# Tuning a minibinder against an N-acetyltransferase

The target was an N-acetyltransferase from Pseudomonadota.

Target sequence: MQIAQATSENARAVAEIHVAAWRAAYRSIVPDDYLASLSIERREAKWSECIAAGDPTLLAAKKAGVVQGWLSFGKCRDIGSHKSEAEVWAIYVSPTAWSTGVGHLLWLRAKELMLEKGFKSCSLWVFPQNERAIKFYRSIGFAHDGAAAKNFELGGVLLQEVRFVSQFCY

Starting binder: GSDFIENDPEAQRLVKEVKRLVKDPKASKEEIRKAYRKAFKYLSKKNGPKYPEEIQEALDRVIGEDLEKNGVYDYYRMLYG

Predicted structure:
Amino acid sequence: MQIAQATSENARAVAEIHVAAWRAAYRSIVPDDYLASLSIERREAKWSECIAAGDPTLLAAKKAGVVQGWLSFGKCRDIGSHKSEAEVWAIYVSPTAWSTGVGHLLWLRAKELMLEKGFKSCSLWVFPQNERAIKFYRSIGFAHDGAAAKNFELGGVLLQEVRFVSQFCY
Amino acid sequence: GSDFIENDPEAQRLVKEVKRLVKDPKASKEEIRKAYRKAFKYLSKKNGPKYPEEIQEALDRVIGEDLEKNGVYDYYRMLYG
Repeated sequence: MQIAQATSENARAVAEIHVAAWRAAYRSIVPDDYLASLSIERREAKWSECIAAGDPTLLAAKKAGVVQGWLSFGKCRDIGSHKSEAEVWAIYVSPTAWSTGVGHLLWLRAKELMLEKGFKSCSLWVFPQNERAIKFYRSIGFAHDGAAAKNFELGGVLLQEVRFVSQFCY
Repeated sequence: GSDFIENDPEAQRLVKEVKRLVKDPKASKEEIRKAYRKAFKYLSKKNGPKYPEEIQEALDRVIGEDLEKNGVYDYYRMLYG
């Protein structure tokens, strides 16, 4: 398993995993018609732009040249955040590669890069109903903090995310 | 892209109502969210089941920054998550 920054040739595979993981992980959370309407082509275009810009950082996990999962991270986007705070913007593993340790390998590499860039902590936002993801985040050192939940409209319903944070030890 | 709003007077009216509420200091966040949801649901019903994501993006292009500046909506997360 090789973890490296994604290249333009990876954009389609990143988009395919994004759509597949959303449909598998969020079926009971995000409306079915919204999930059915997800466009691989539009996500490919967005990720191609991100890869070309180098921002956010996009890591791909590859096994024999085949992308198995990816992680994007950058500066924390939350209002009032400090420049030493990183954020995992997204992490998705192909449903066929779940429970194989790909997410953990992606996180370890992302954390190495965050430390090299001077980040002191990392946050992420997760649906509270996503018990599988929360169990994973706790296993790699994230904990729910006291931040207020974020509300947003998606597909005609109100959804909430809660924040998890990992403080880097010194 | 698709112009779901541009050629639909009712969609334009629903978007204008969201913009009006965002500027109203007495409007609650919940009132603003309900108005946004009404615009989304109208367009989704009108255009059928294959377009909800495109409709969400079209609305966010027109009103997403206004909603985020007023603390109603974190639309930048949705663009990249």

All structures and binding outcomes here were predicted computationally, and none was measured.

## The binder's C-terminus

The first candidate, G81->R, was predicted to bind more tightly than the starting design. The terminal glycine had hydrogen-bonded through its backbone to target H18, W22 and Y92. Arginine kept the bond to H18, lay against target W22 and F152, and formed a salt bridge with target E161. A long side chain with a positive tip plausibly suited this mix of aromatic rings and an acid. The candidate became the parent sequence.

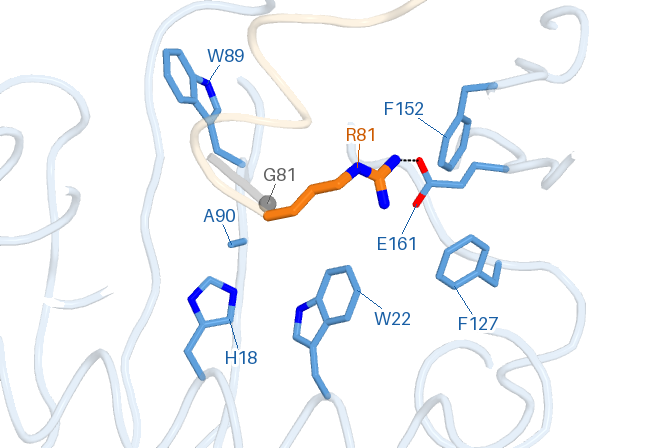
G81->R near target H18, W22, F152 and E161, with the old side chain gray, the new one orange and target residues blue. Only one of the repeated predictions is pictured each time, with dashes for its possible hydrogen bonds; a bond that most other predictions lack is treated as absent in the text.

## The helices and loop facing the target

Modelled with the target, R37->E appeared a weaker binder than the parent sequence and was dropped. In binder helix 2, arginine had paired with target E153 and rested against G156, whereas glutamate only grazed them. Replacing a salt bridge with two neighbouring negative charges was the likely cost.

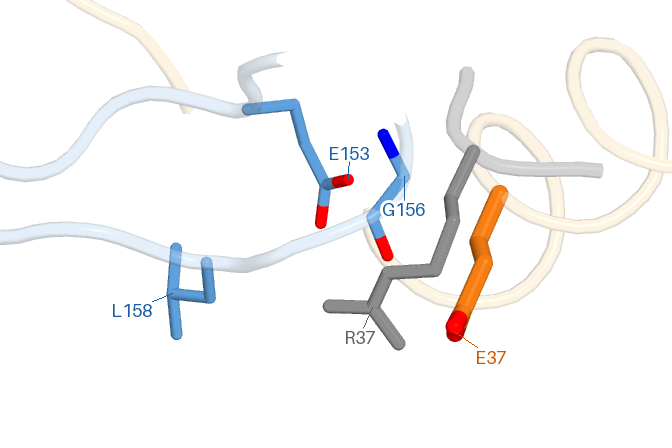
R37->E beside target E153, G156 and L158.

For F40->T with Q56->W, the computed outcome was a large loss. In the parent sequence, F40 of helix 2 had covered target G155 and G156. Q56 of helix 3 had sat against target Y34 and L154 and hydrogen-bonded to the backbone of E153 and G155. The candidate could not be placed reliably, and neither mutation could be blamed alone. Both were discarded.

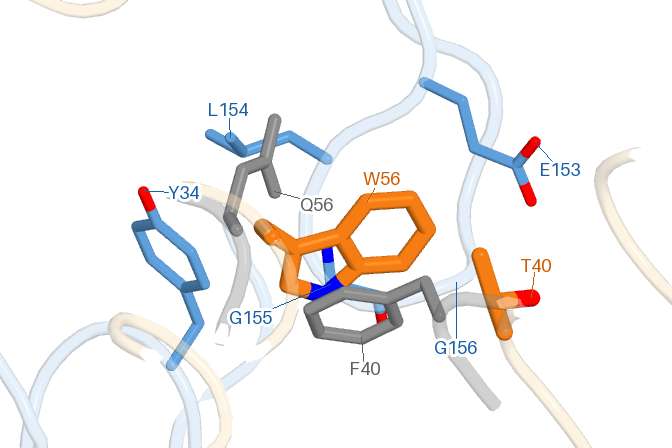
F40->T and Q56->W with target Y34 and the stretch from E153 to G156.

The Y76->W complex was predicted to hold about as tightly as that of the parent sequence, so tyrosine stayed. Either residue at this position in the binder's C-terminal loop hydrogen-bonded to target R77 through its backbone, which may be why exchanging the rings mattered little.

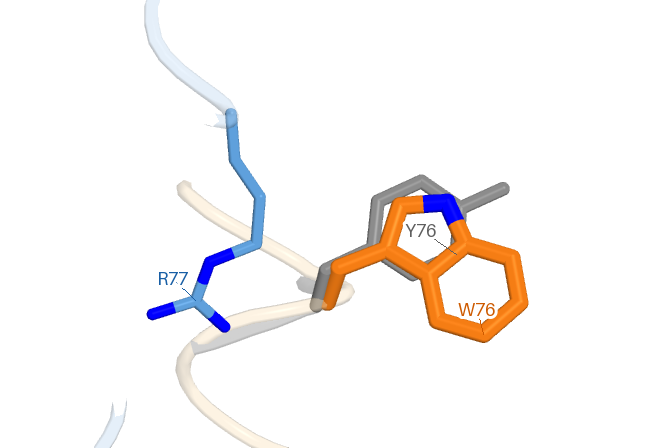
Y76->W beside target R77.

E53->D was expected to bind less tightly and was not kept. This helix 3 glutamate had formed salt bridges with target R42 and R43, touched Y34, S37 and L38, and hydrogen-bonded to S37 and S39. Aspartate preserved all that and added a hydrogen bond to Y34, so the local contacts did not explain the loss. Farther away, binder D74 lost its salt bridge to target K150, and binder Y76 its bond to target R77. Perhaps the shorter side chain kept its partners only by shifting the binder.

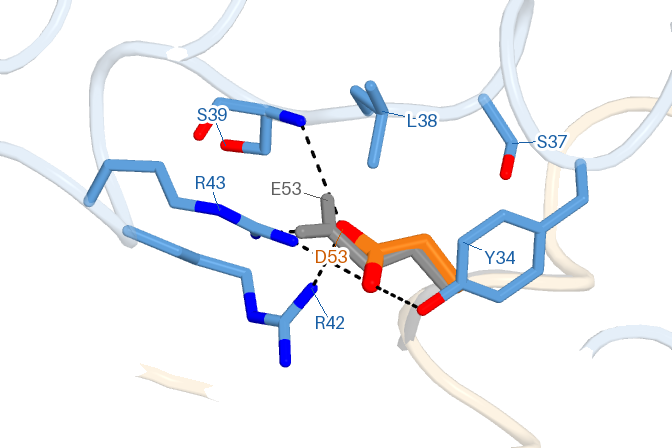
E53->D among target Y34, S37, L38, S39, R42 and R43.

Combining E53->D with M78->E gave what looked, in the model, like a far weaker binder, and it too was dropped. Binder M78, in the loop, had leaned on target L154, but the candidate had no dependable structure to compare. Since aspartate alone had cost less, M78->E probably added to the damage by bringing charge to a hydrophobic contact.

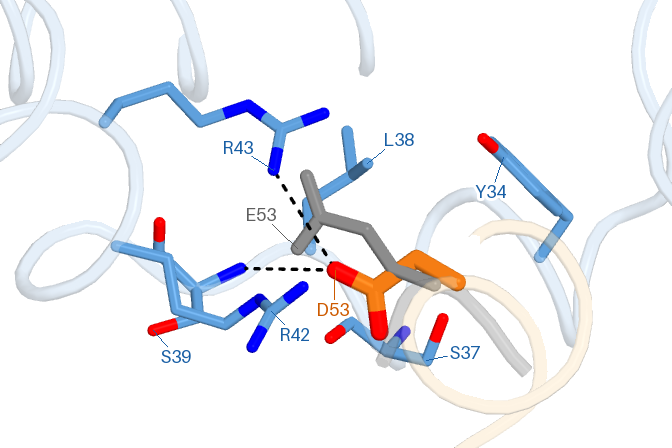
E53->D, one mutation of the pair, near target Y34, S37, R42 and R43.

The predicted result of Q56->L with Y73->F was a large loss, leaving the parent sequence unchanged. Leucine removed the amide that had bonded to the target backbone, while phenylalanine removed the hydroxyl from a loop residue lying against target F152. No trustworthy pose emerged, and this candidate could not separate the two effects.

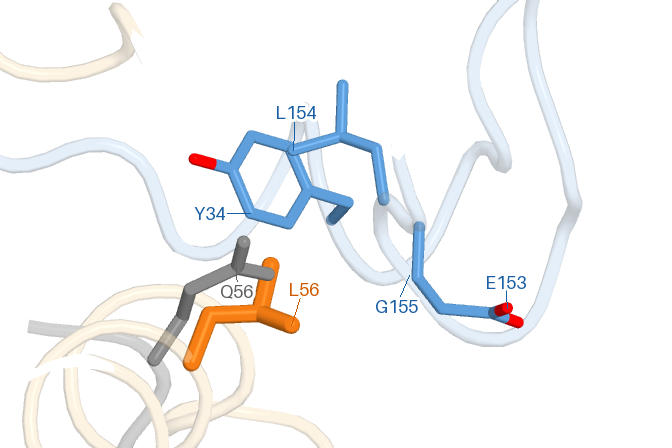
Q56->L near target Y34, E153, L154 and G155.

## The C-terminal loop

With Y76->L, the complex was computed to bind more tightly, and leucine entered the parent sequence. The backbone bond to target R77 disappeared, and leucine made no lasting contact of its own, so the benefit was presumably indirect. Binder R33 reached target L158, binder R37 bonded to the backbone of target G156, and binder Y73 bonded to target E153. The positively charged R77 side chains of the two proteins also separated. Against that, binder K41 left target G156, and binder D74 lost its salt bridge to target K150.

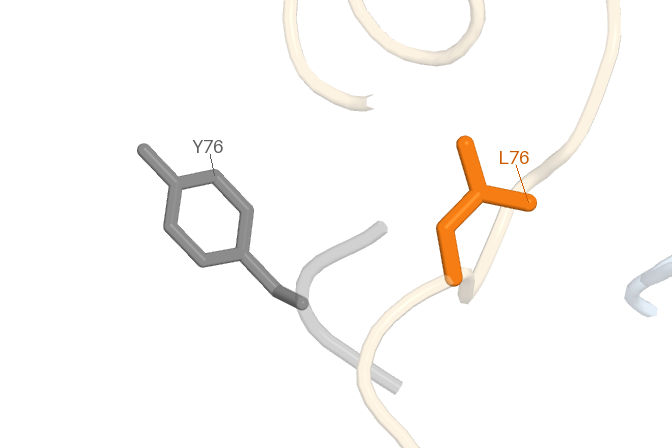
Y76->L, with the old binder laid onto the new pose and no target residue near enough to draw.

Y80->F was expected to bind about as well as the parent sequence and was not adopted. The ring stayed against target W47 and C50 while trading W89 for K46, and binder Y75 gained a hydrogen bond to target E161. The hydroxyl seemed dispensable.

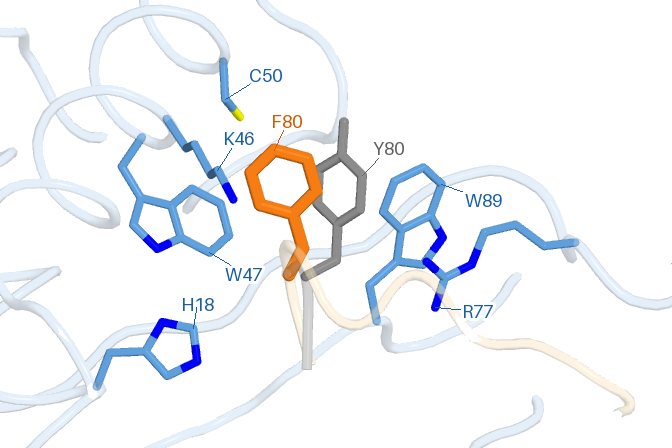
Y80->F among target K46, W47, C50 and W89.

## The helical face and adjoining loops

In the model, F40->W with E53->L appeared a far weaker binder and was rejected. One mutation enlarged the ring over target G155 and G156, and the other removed the acid that paired with target R42 and R43. Crowding or lost charge pairing could have been responsible, but the candidate had no reliable placement to inspect.

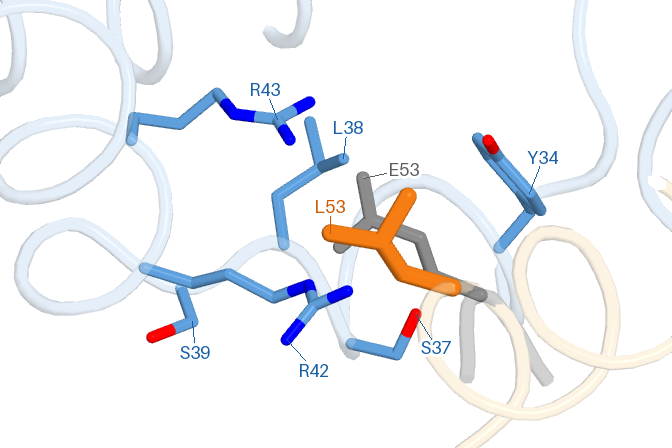
E53->L near target Y34, S37, L38, R42 and R43.

For Q56->L alone, the prediction was a large loss, so glutamine stayed. Leucine still touched target Y34 and lay against G155, but its side chain could not hydrogen-bond to the backbone of E153 and G155. Binder R37 also let go of target G156, and binder Y73 lost its bond to target E153. Glutamine apparently held this stretch of target in register for other binder residues. Its removal may have been enough to explain the earlier result with Y73->F.

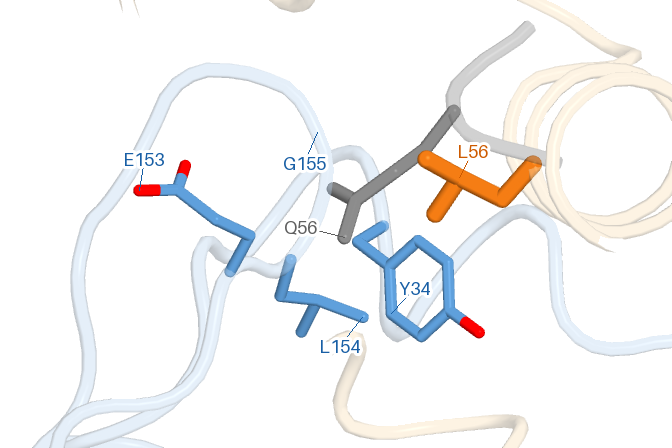
Q56->L as a single mutation, with target Y34, E153, L154 and G155.

The complex carrying P52->Q and Y80->F was predicted to bind more tightly, and both mutations were carried forward. At the start of helix 3, proline had touched target D33, Y34 and S37. Glutamine kept the first two contacts and added a hydrogen bond to the Y34 backbone. Binder F80 lay against target K46, W47, C50 and P56. Elsewhere, binder P49 met target D33, binder L79 met target R43, and the backbone of binder R81 bonded to target Y92. Because Y80->F alone had been neutral, the gain probably depended on Q52, by itself or together with F80.

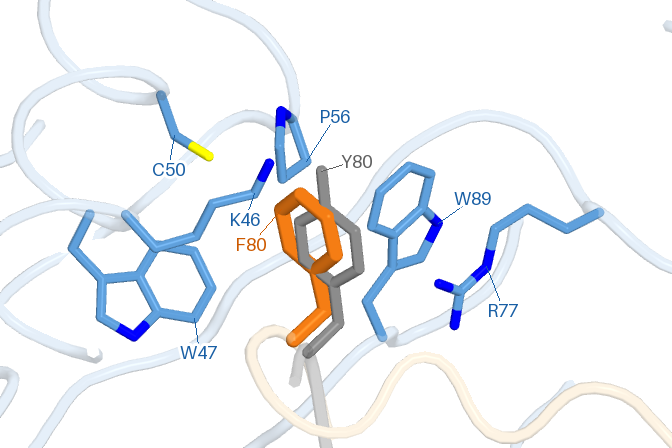
Y80->F, one mutation of the pair, with target K46, W47, C50 and P56.

Y51->N with M78->V was expected to bind about as well as the parent sequence, and neither was retained. Either residue at binder loop position 51 only brushed target S37. Valine kept methionine's contacts with target W22 and L154 and added F152, suggesting that a smaller hydrophobic side chain could serve here.

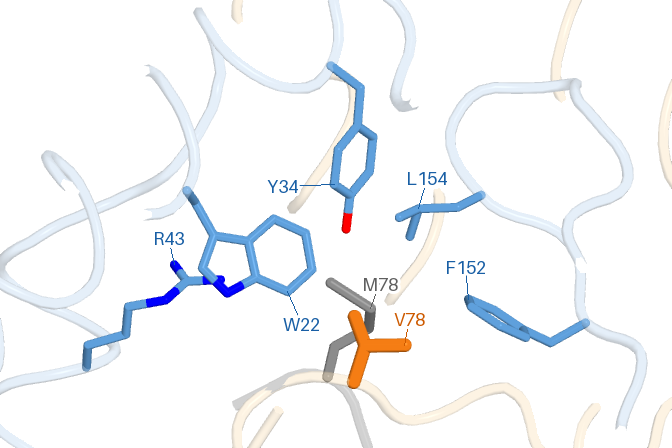
M78->V near target W22, F152 and L154.

F40->I looked like a weaker binder when modelled, and was set aside. Phenylalanine had covered target G155 and G156, whereas isoleucine scarcely reached E153 and G156. Binder R37 gained contact with target E153 but lost its bond to the G156 backbone. Glycines leave the backbone exposed, and a flat ring probably fitted that surface better than a branched chain.

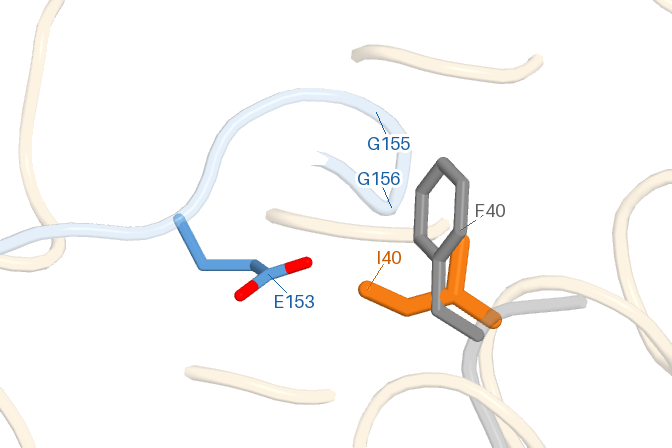
F40->I beside target E153, G155 and G156.

The computed outcome for L76->F was essentially no change, so leucine remained. Neither residue held a steady contact with the target, although binder M78 lost touch with target L154. The contacts left it unclear why phenylalanine matched leucine when tyrosine had not.

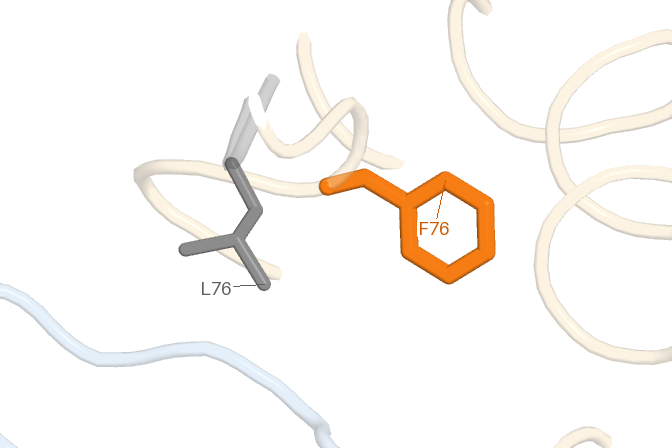
L76->F, with the old binder laid onto the new pose and no target residue within drawing range.

## The whole interface

The best design combined P52->Q, Y76->L, Y80->F and G81->R. It was predicted to bind far better than the starting design, with a confidently modelled interface.

Final binder: GSDFIENDPEAQRLVKEVKRLVKDPKASKEEIRKAYRKAFKYLSKKNGPKYQEEIQEALDRVIGEDLEKNGVYDYLRMLFR

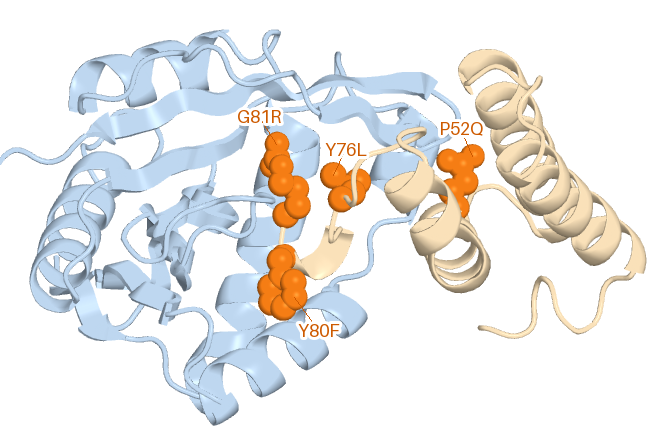
The final complex, with the target pale blue, the binder pale orange and the mutated side chains as orange spheres.

The predictions favored a binder that gripped the target's E153 to G156 stretch with glutamine at 56 for backbone hydrogen bonds, arginine at 37 for charge pairing, and phenylalanine at 40 over the glycines. They preferred glutamate to aspartate at binder position 53, facing target R42 and R43, and probably glutamine at 52, beside target Y34.

In the binder's C-terminal loop, they favored arginine at 81 to reach target W22 and E161, a hydrophobic residue at 78, and leucine or phenylalanine at 76. Either tyrosine or phenylalanine served at 80. The changes to avoid, on these predictions, were leucine at 56 above all, along with glutamate at 37, isoleucine at 40, a shortened acid at 53 and probably a negative charge at 78.